Replacements in a minibinder against a Leisingera DUF995 domain-containing protein

Target, the DUF995 domain-containing protein: MKSSHLAVLVTILSAAFSTTQATADPKPQNAAVPAAQELANLYGGKTQIWKKCQGGVYYGPRWEAQGYCAQHPNSVGVGKWHIDGRGRVCQKMTWYHSKDGALIAKEGEEECISHLQAADGIVWRSWPKDREWWKATNSVSLEKGFKFKSKIRRLRKKLKV

Starting binder, 70 residues long: SEEEEIEERNDALAWKESMELLQEFLEGGLQEKKTSYINLKGKRISLRARRDGDDIIMEYREGDADDEDD

In silico complex, binder last:
Amino acid sequence: MKSSHLAVLVTILSAAFSTTQATADPKPQNAAVPAAQELANLYGGKTQIWKKCQGGVYYGPRWEAQGYCAQHPNSVGVGKWHIDGRGRVCQKMTWYHSKDGALIAKEGEEECISHLQAADGIVWRSWPKDREWWKATNSVSLEKGFKFKSKIRRLRKKLKV
Amino acid sequence: SEEEEIEERNDALAWKESMELLQEFLEGGLQEKKTSYINLKGKRISLRARRDGDDIIMEYREGDADDEDD
């Protein structure tokens, strides 16, 4: 089995962030690894938006991660998230959908987003296997609240996951 | 709805307690794990911070989890 189905979800994430004039910014200078508590507060209770997918992943206060992607409207992601001591926020998702009455579960690999905080206080992020760094912004990356909650809950109930 | 309001309140409390636990865990240096308990709507909730290699794993468990968490 190729990881093409998992790569599609990762690619959607990457594509949502490579939308502008420059393909990437250089790694920020004089940057430090953010404290674990700062990373937890950055993500907890927020939804990472995926613009191309018209969806996102919610990082819940009970350390559960829940995802939706409108390009796959009958699929829902359920998983967990955690942090590490090296400036990473990690998640591992399983994506569920139904086909001909059968539940299909596609378990993803753990994916970790790396973080650095520049001297001016701006947080920069880098996705798995990217060598590119992107400034974190509230309106583009993380939105407060459980976006897509109704769609996710409906799908989870329907699929019994 | 009332169920949604209760859930939101419980989520906020769980988050607050998880962040306090995380702070205490980090201040404790080389601790391998630390457990905290809270009550939510008559249920015992165990919160745990632990290390797994370089990872810091925060966990939330409902119900009875006494056998692992002292």

The site on the target combines a helix (Q37, A40), strands (W63, W81, H82, I83) and loops (G44, P61, R62, G85, R86). The binder's first helix sets W15, S18, M19 and L22 against this surface, while its E7 and D11 form salt bridges with target R153 and R62, respectively. The binder's third strand and the loop before it run alongside target H82 to R86, and the strand also reaches target R62 and W63.

All structures and binding effects here are a computer model's presumably sensible estimates, and none has been measured. Each design makes replacements in the reference, the best binder so far, and is compared with it.

1. Q: What does L22G, in the first helix, do to binding? A: It is predicted to diminish binding greatly. The leucine rests against target Q37 and I83, and with glycine the binder can no longer be placed reliably on the target. Glycine removes the nonpolar side chain and also tends to loosen a helix, so either effect could be responsible.

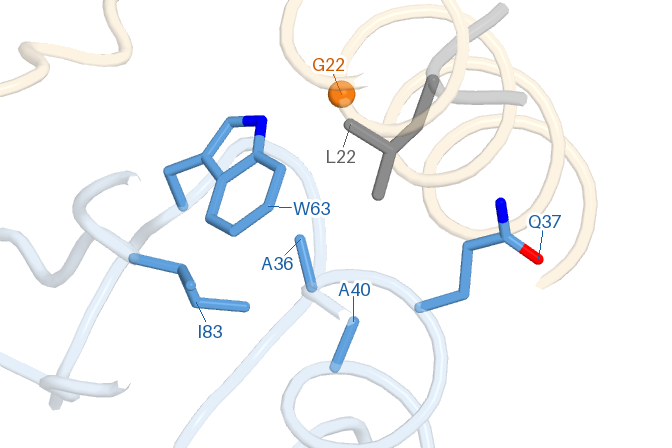
L22G near target Q37, A40 and I83, with the old side chain in gray, the new one in orange and target residues in blue. These views use one predicted model apiece and draw its polar contacts as dashes; the text counts only contacts that most of the models share.

2. Q: How do W15F and S18V fare together? A: This design is predicted to bind far worse. Binder W15 nestles among target A40, G44, P61, W63 and W81, and binder S18 lies against target W63. The new complex is too uncertain to show contacts. Phenylalanine may underfill the tryptophan's space and valine may crowd the serine's, but their effects cannot be separated.

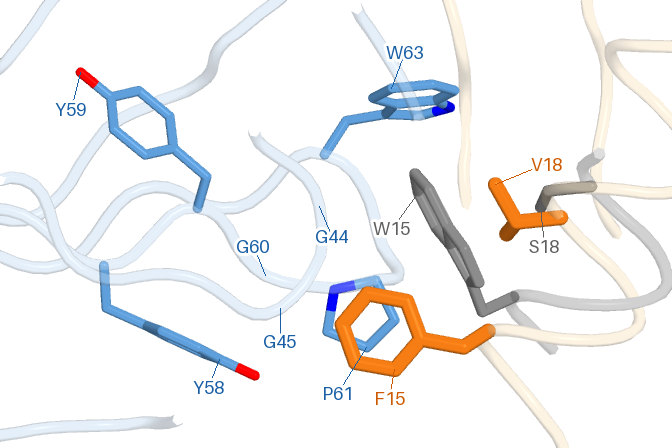
W15F and S18V beside target G44, P61 and W63.

3. Q: What happens with S18Y alone? A: Much worse binding is predicted. The small serine sits directly against target W63, whereas the tyrosine design finds no dependable fit. There is probably too little room between the binder's helix and the target for an aromatic ring.

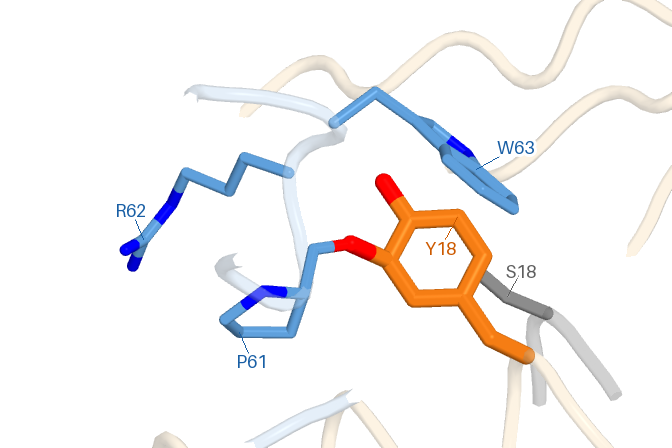
S18Y with target P61, R62 and W63.

4. Q: And with S18T? A: This replacement is also predicted to diminish binding sharply, leaving the binder's placement unresolved. Threonine keeps the hydroxyl and adds only a methyl group, but branching so near the backbone takes up space and suits a helix poorly. Together with the tyrosine result, this suggests a very close fit against target W63.

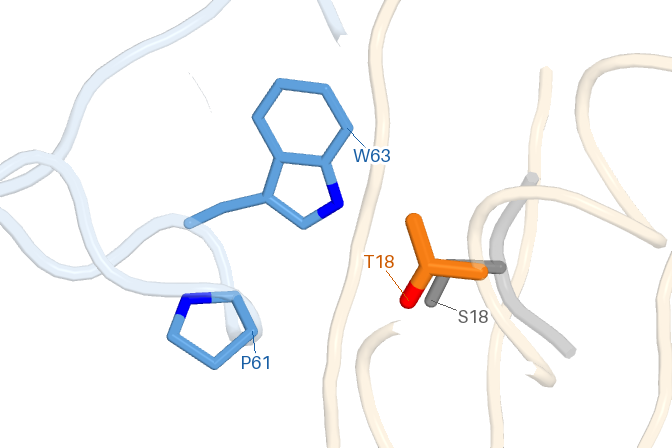
S18T next to target P61 and W63.

5. Q: What is the effect of Y60E, in the third strand? A: The design is predicted to bind far worse. The tyrosine leans on target R62. Glutamate could in principle pair with that arginine, yet no trustworthy complex emerges. The ring's broad surface, or its support of the binder's strand, may matter more here than an opposite charge.

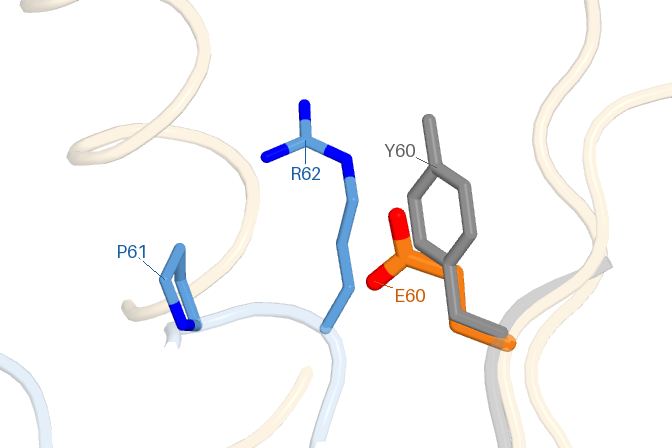
Y60E with target P61 and R62.

6. Q: How does K16E, in the first helix, compare with the reference, still the starting binder? A: It is predicted to boost binding. Neither lysine nor glutamate stays in touch with the target, so contacts do not explain the gain. Extra negative charge might suit a site bordered by arginines, but that is conjecture. K16E is carried forward in the new reference.

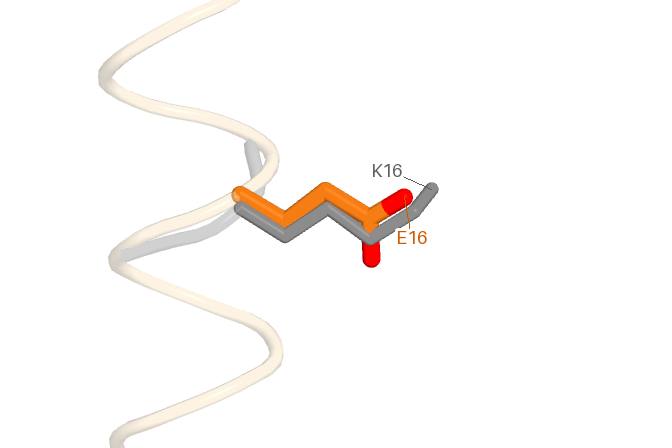
K16E, with no target residue near enough to be drawn.

7. Q: What follows from combining D11N in the helix with I56L in the strand? A: The pair is predicted to diminish binding. Asparagine still touches target P61 but lacks the aspartate's salt bridge to target R62. Leucine keeps both the isoleucine's packing and its backbone hydrogen bond with target I83. The lost charge pair is the likelier cause, although neither replacement is tested alone.

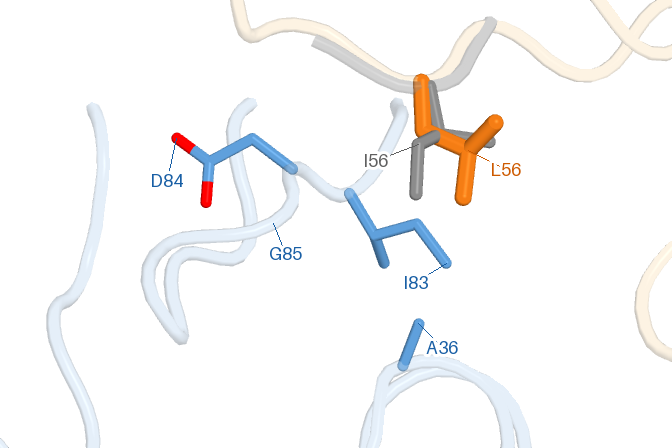
I56L among target A36, I83, D84 and G85.

8. Q: What does the charge reversal E17K do? A: Binding is predicted to stay about the same. This helix position has no lasting contact with the target in either form, which may be why it accepts both charges. It also cautions against explaining K16E by net charge alone. The reference keeps E17.

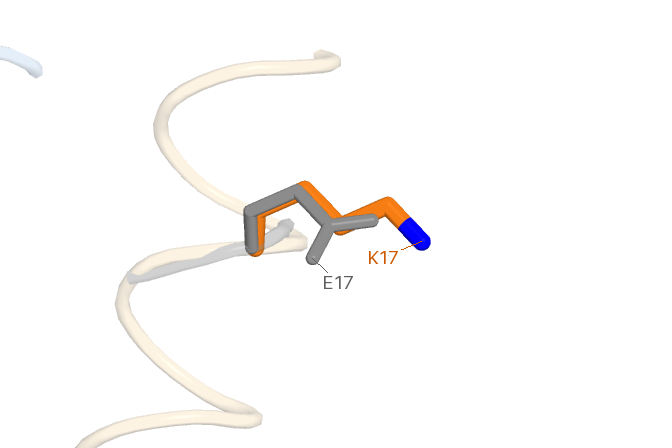
E17K, with no target residue within drawing distance.

9. Q: How does D54E, in the loop before the third strand, turn out? A: The design is predicted to bind better. Both acids lie against target R86 and share a backbone hydrogen bond with target G85, but the longer glutamate gives up the salt bridge to that arginine. The bridge thus seems dispensable, though the contacts offer no reason for the improvement. D54E joins K16E in the reference.

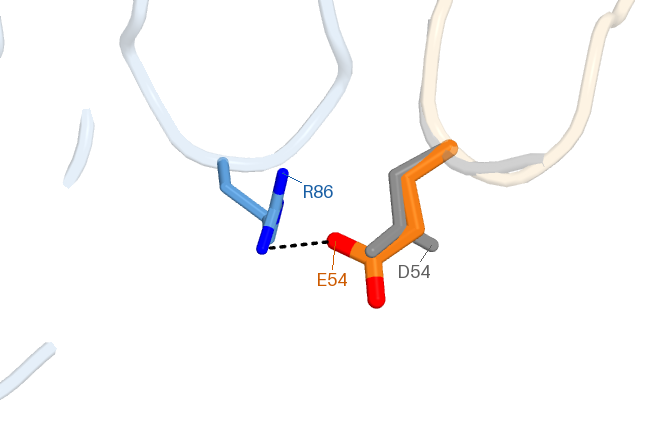
D54E beside target R86.

10. Q: What comes of the neighboring helix replacements A14I and W15Y? A: Together they are predicted to diminish binding greatly. Isoleucine presses on target P61 and R62, which alanine only grazes. Tyrosine keeps contact with target G44 and P61 and hydrogen-bonds to the backbone of target G45, but it loses the tryptophan's contacts with target A40, W63 and W81. Two hydrogen bonds of the current reference also disappear, from binder W15 to target N41 and from binder S18 to target W63. Losing the larger ring plausibly does much of the harm, though isoleucine may also displace the helix.

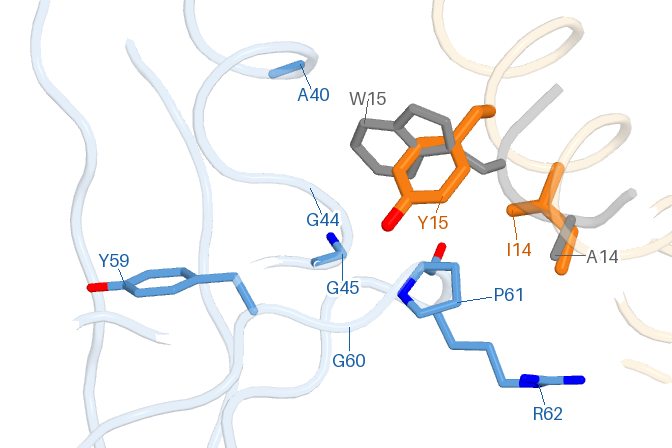
A14I and W15Y with target A40, G44, G45, P61 and R62.

11. Q: What does L22Q do in the first helix? A: Far worse binding is predicted. Where leucine meets target Q37 and I83, glutamine yields no convincing bound arrangement. Since glutamine has a similar size and is comfortable in helices, this result and the glycine one point to a need for nonpolar bulk.

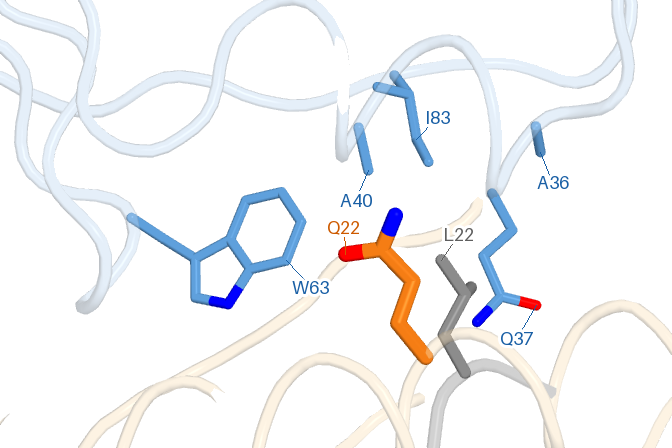
L22Q overlaid on the reference complex, near target Q37, A40 and I83.

12. Q: How does the design with M19L and Y60Q fare? A: It is predicted to bind much worse. In the reference, binder M19 touches target A40 and W63, while binder Y60 both contacts and hydrogen-bonds to target R62. After the replacements, the binder's position is uncertain. Branched leucine may fit less easily than flexible methionine, and glutamine, like glutamate earlier, lacks the tyrosine ring. Either could account for the loss.

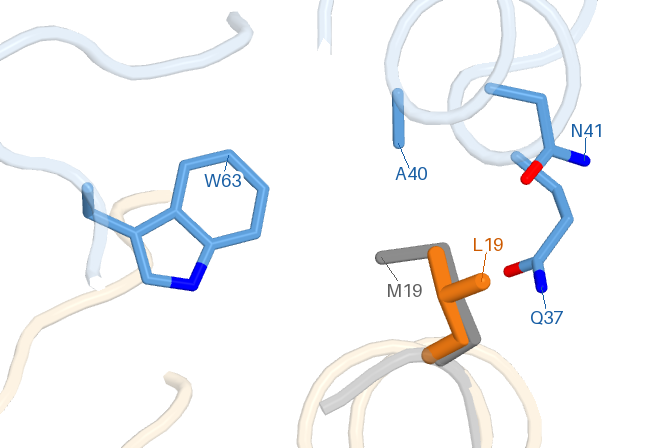
M19L near target Q37, A40, N41 and W63.

13. Q: What about N10D in the first helix, with L40A in a loop? A: This pair is predicted to boost binding. Asparagine only brushes target R62, whereas aspartate forms a salt bridge and a backbone hydrogen bond with it. Binder A14 now settles against the same arginine. Binder position 40 has no consistent target contact before or after, so N10D is the more plausible contributor, though it is not isolated. Both replacements enter the reference.

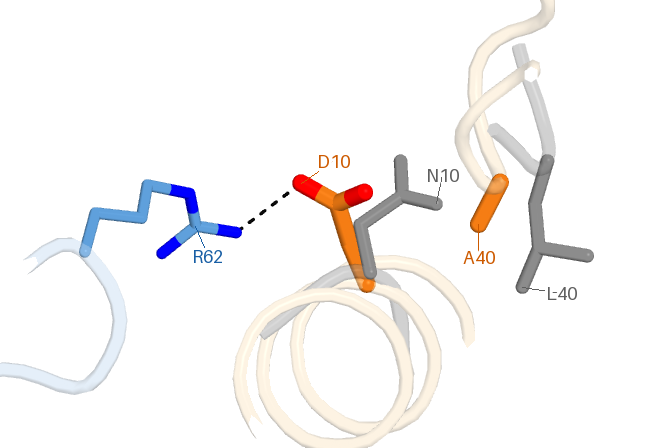
N10D and L40A, shown with target R62.

14. Q: What happens when the third strand receives D55Y and I56F? A: Little change in binding is predicted. Aspartate hydrogen-bonds to target H82 but sits near the like charges of target D84 and E110. Tyrosine removes that repulsion, contacts target H82, C90 and E110, and moves the hydrogen bond to the last of these. Phenylalanine keeps the isoleucine's contacts with target I83 and D84, including the backbone pairing, and adds target A36 and G85. The wider contact brings no evident gain, perhaps because benefits and costs cancel. Neither replacement is kept.

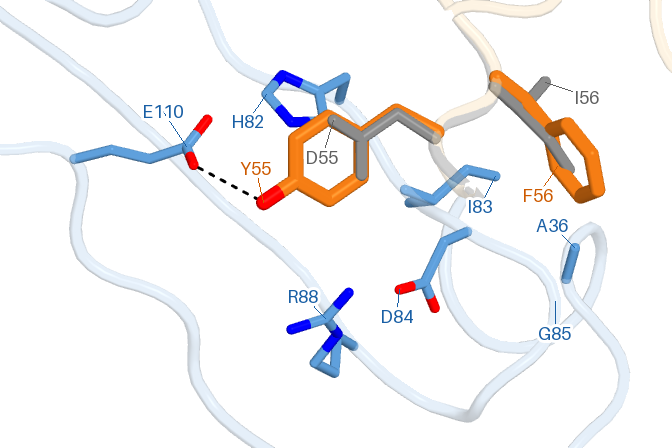
D55Y and I56F among target A36, H82, I83, D84, G85 and E110.

15. Q: What is the effect of D10E? A: The design is predicted to bind worse. Glutamate has the same charge but only skims target R62, losing the aspartate's salt bridge and backbone hydrogen bond. Binder A14 also loses its contact with that arginine. As asparagine engages it poorly too, this position appears to need both a negative charge and a short side chain.

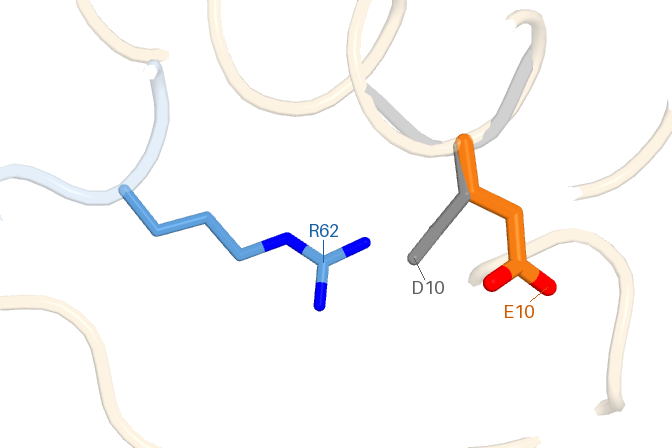
D10E beside target R62.

16. Q: How does A14Q, one helical turn further on, turn out? A: It is predicted to diminish binding severely. Alanine's methyl group lies against target R62, and with glutamine no binding arrangement is well supported. A longer side chain probably crowds the arginine where binder D10 and D11 hold it. The earlier design containing A14I is consistent with that reading.

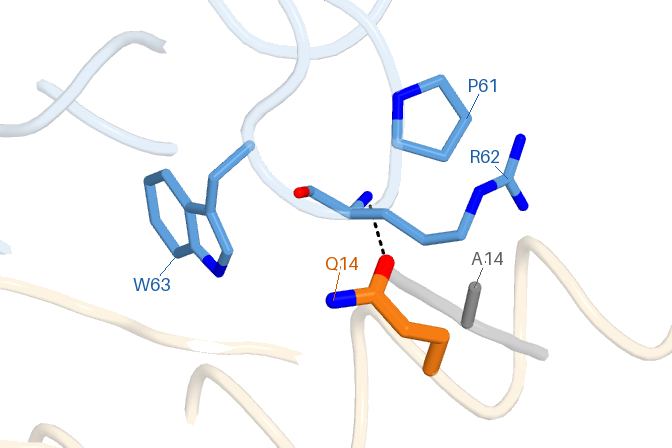
A14Q with target P61, R62 and W63.

17. Q: What does I56K do in the third strand? A: This design is predicted to bind far worse. Lysine preserves the backbone hydrogen bond with target I83 and the contacts with target I83 and D84, so the local contacts do not explain the drop. Farther away, binder D10 loses its backbone hydrogen bond to target R62. A charge beside the target's nonpolar I83 may be costly and may shift the binder.

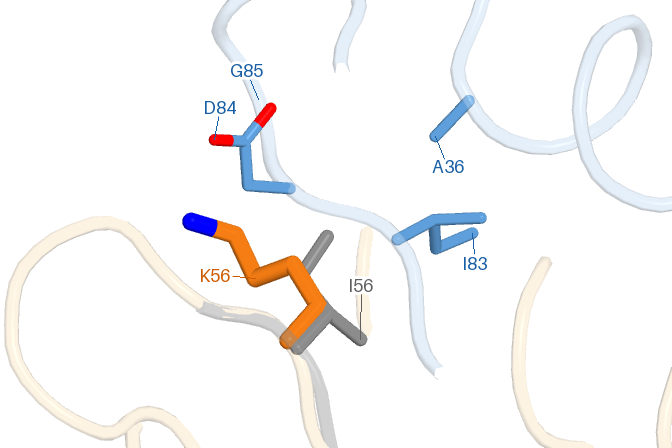
I56K near target A36, I83, D84 and G85.

18. Q: What follows from E54W in the loop? A: The design is predicted to bind about as well as the reference. Glutamate here simply rests against target R86. Tryptophan does likewise and regains the backbone hydrogen bond with target G85 seen in earlier designs. As with D54E, charge pairing seems unnecessary at this position. The reference keeps E54.

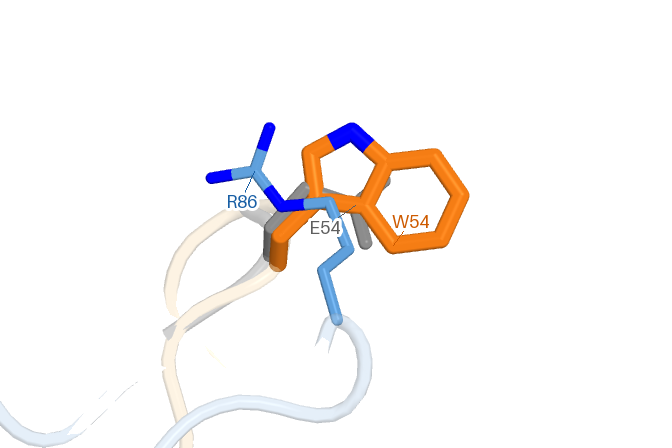
E54W next to target R86.

The best design overall is design 13, which carries N10D, K16E, L40A and D54E. It is predicted to bind far better than the starting binder, and its interface is modelled with confidence.

Final binder: SEEEEIEERDDALAWEESMELLQEFLEGGLQEKKTSYINAKGKRISLRARRDGEDIIMEYREGDADDEDD

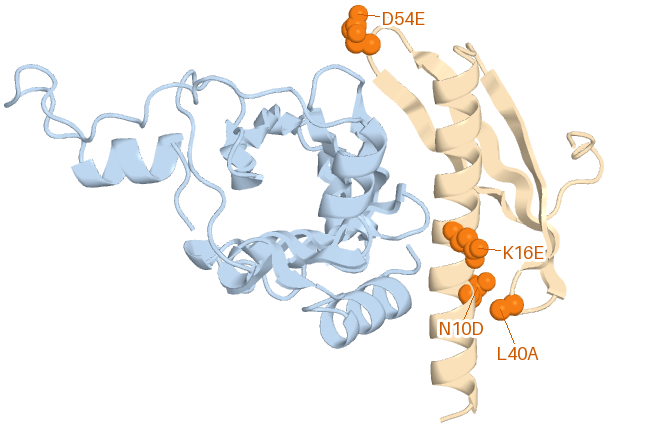
The whole final complex, with the target in pale blue, the binder in pale orange and the side chains that differ from the start as orange spheres.

Against this target, the predictions favor a closely fitted helix paired with a strand. On the binder's helix, they favor tryptophan at 15 to span target A40, G44, P61, W63 and W81, and nonpolar side chains at 19 and 22, although W15 and M19 are only ever replaced alongside another residue. Small residues suit the closest approaches: alanine at 14 against target R62, and serine at 18 against target W63. Target R62 is best served by short acids at binder positions 10 and 11 and a tyrosine at 60. Binder E7, never varied, forms salt bridges with target K149 and R153.

On the binder's strand, the predictions favor a hydrophobic residue at 56, its backbone paired with target I83. Binder I57 and M58 touch target H82 and W63 but are untested. Binder position 54 does well with glutamate or tryptophan. Away from the contacts, 16 prefers glutamate to lysine and 17 accepts either. The changes to avoid in the binder are added bulk at 14 or 18, a smaller ring at 15, glycine or a polar residue at 22, lysine at 56, loss of the ring at 60, and lengthening D10 or neutralizing the acids that face target R62.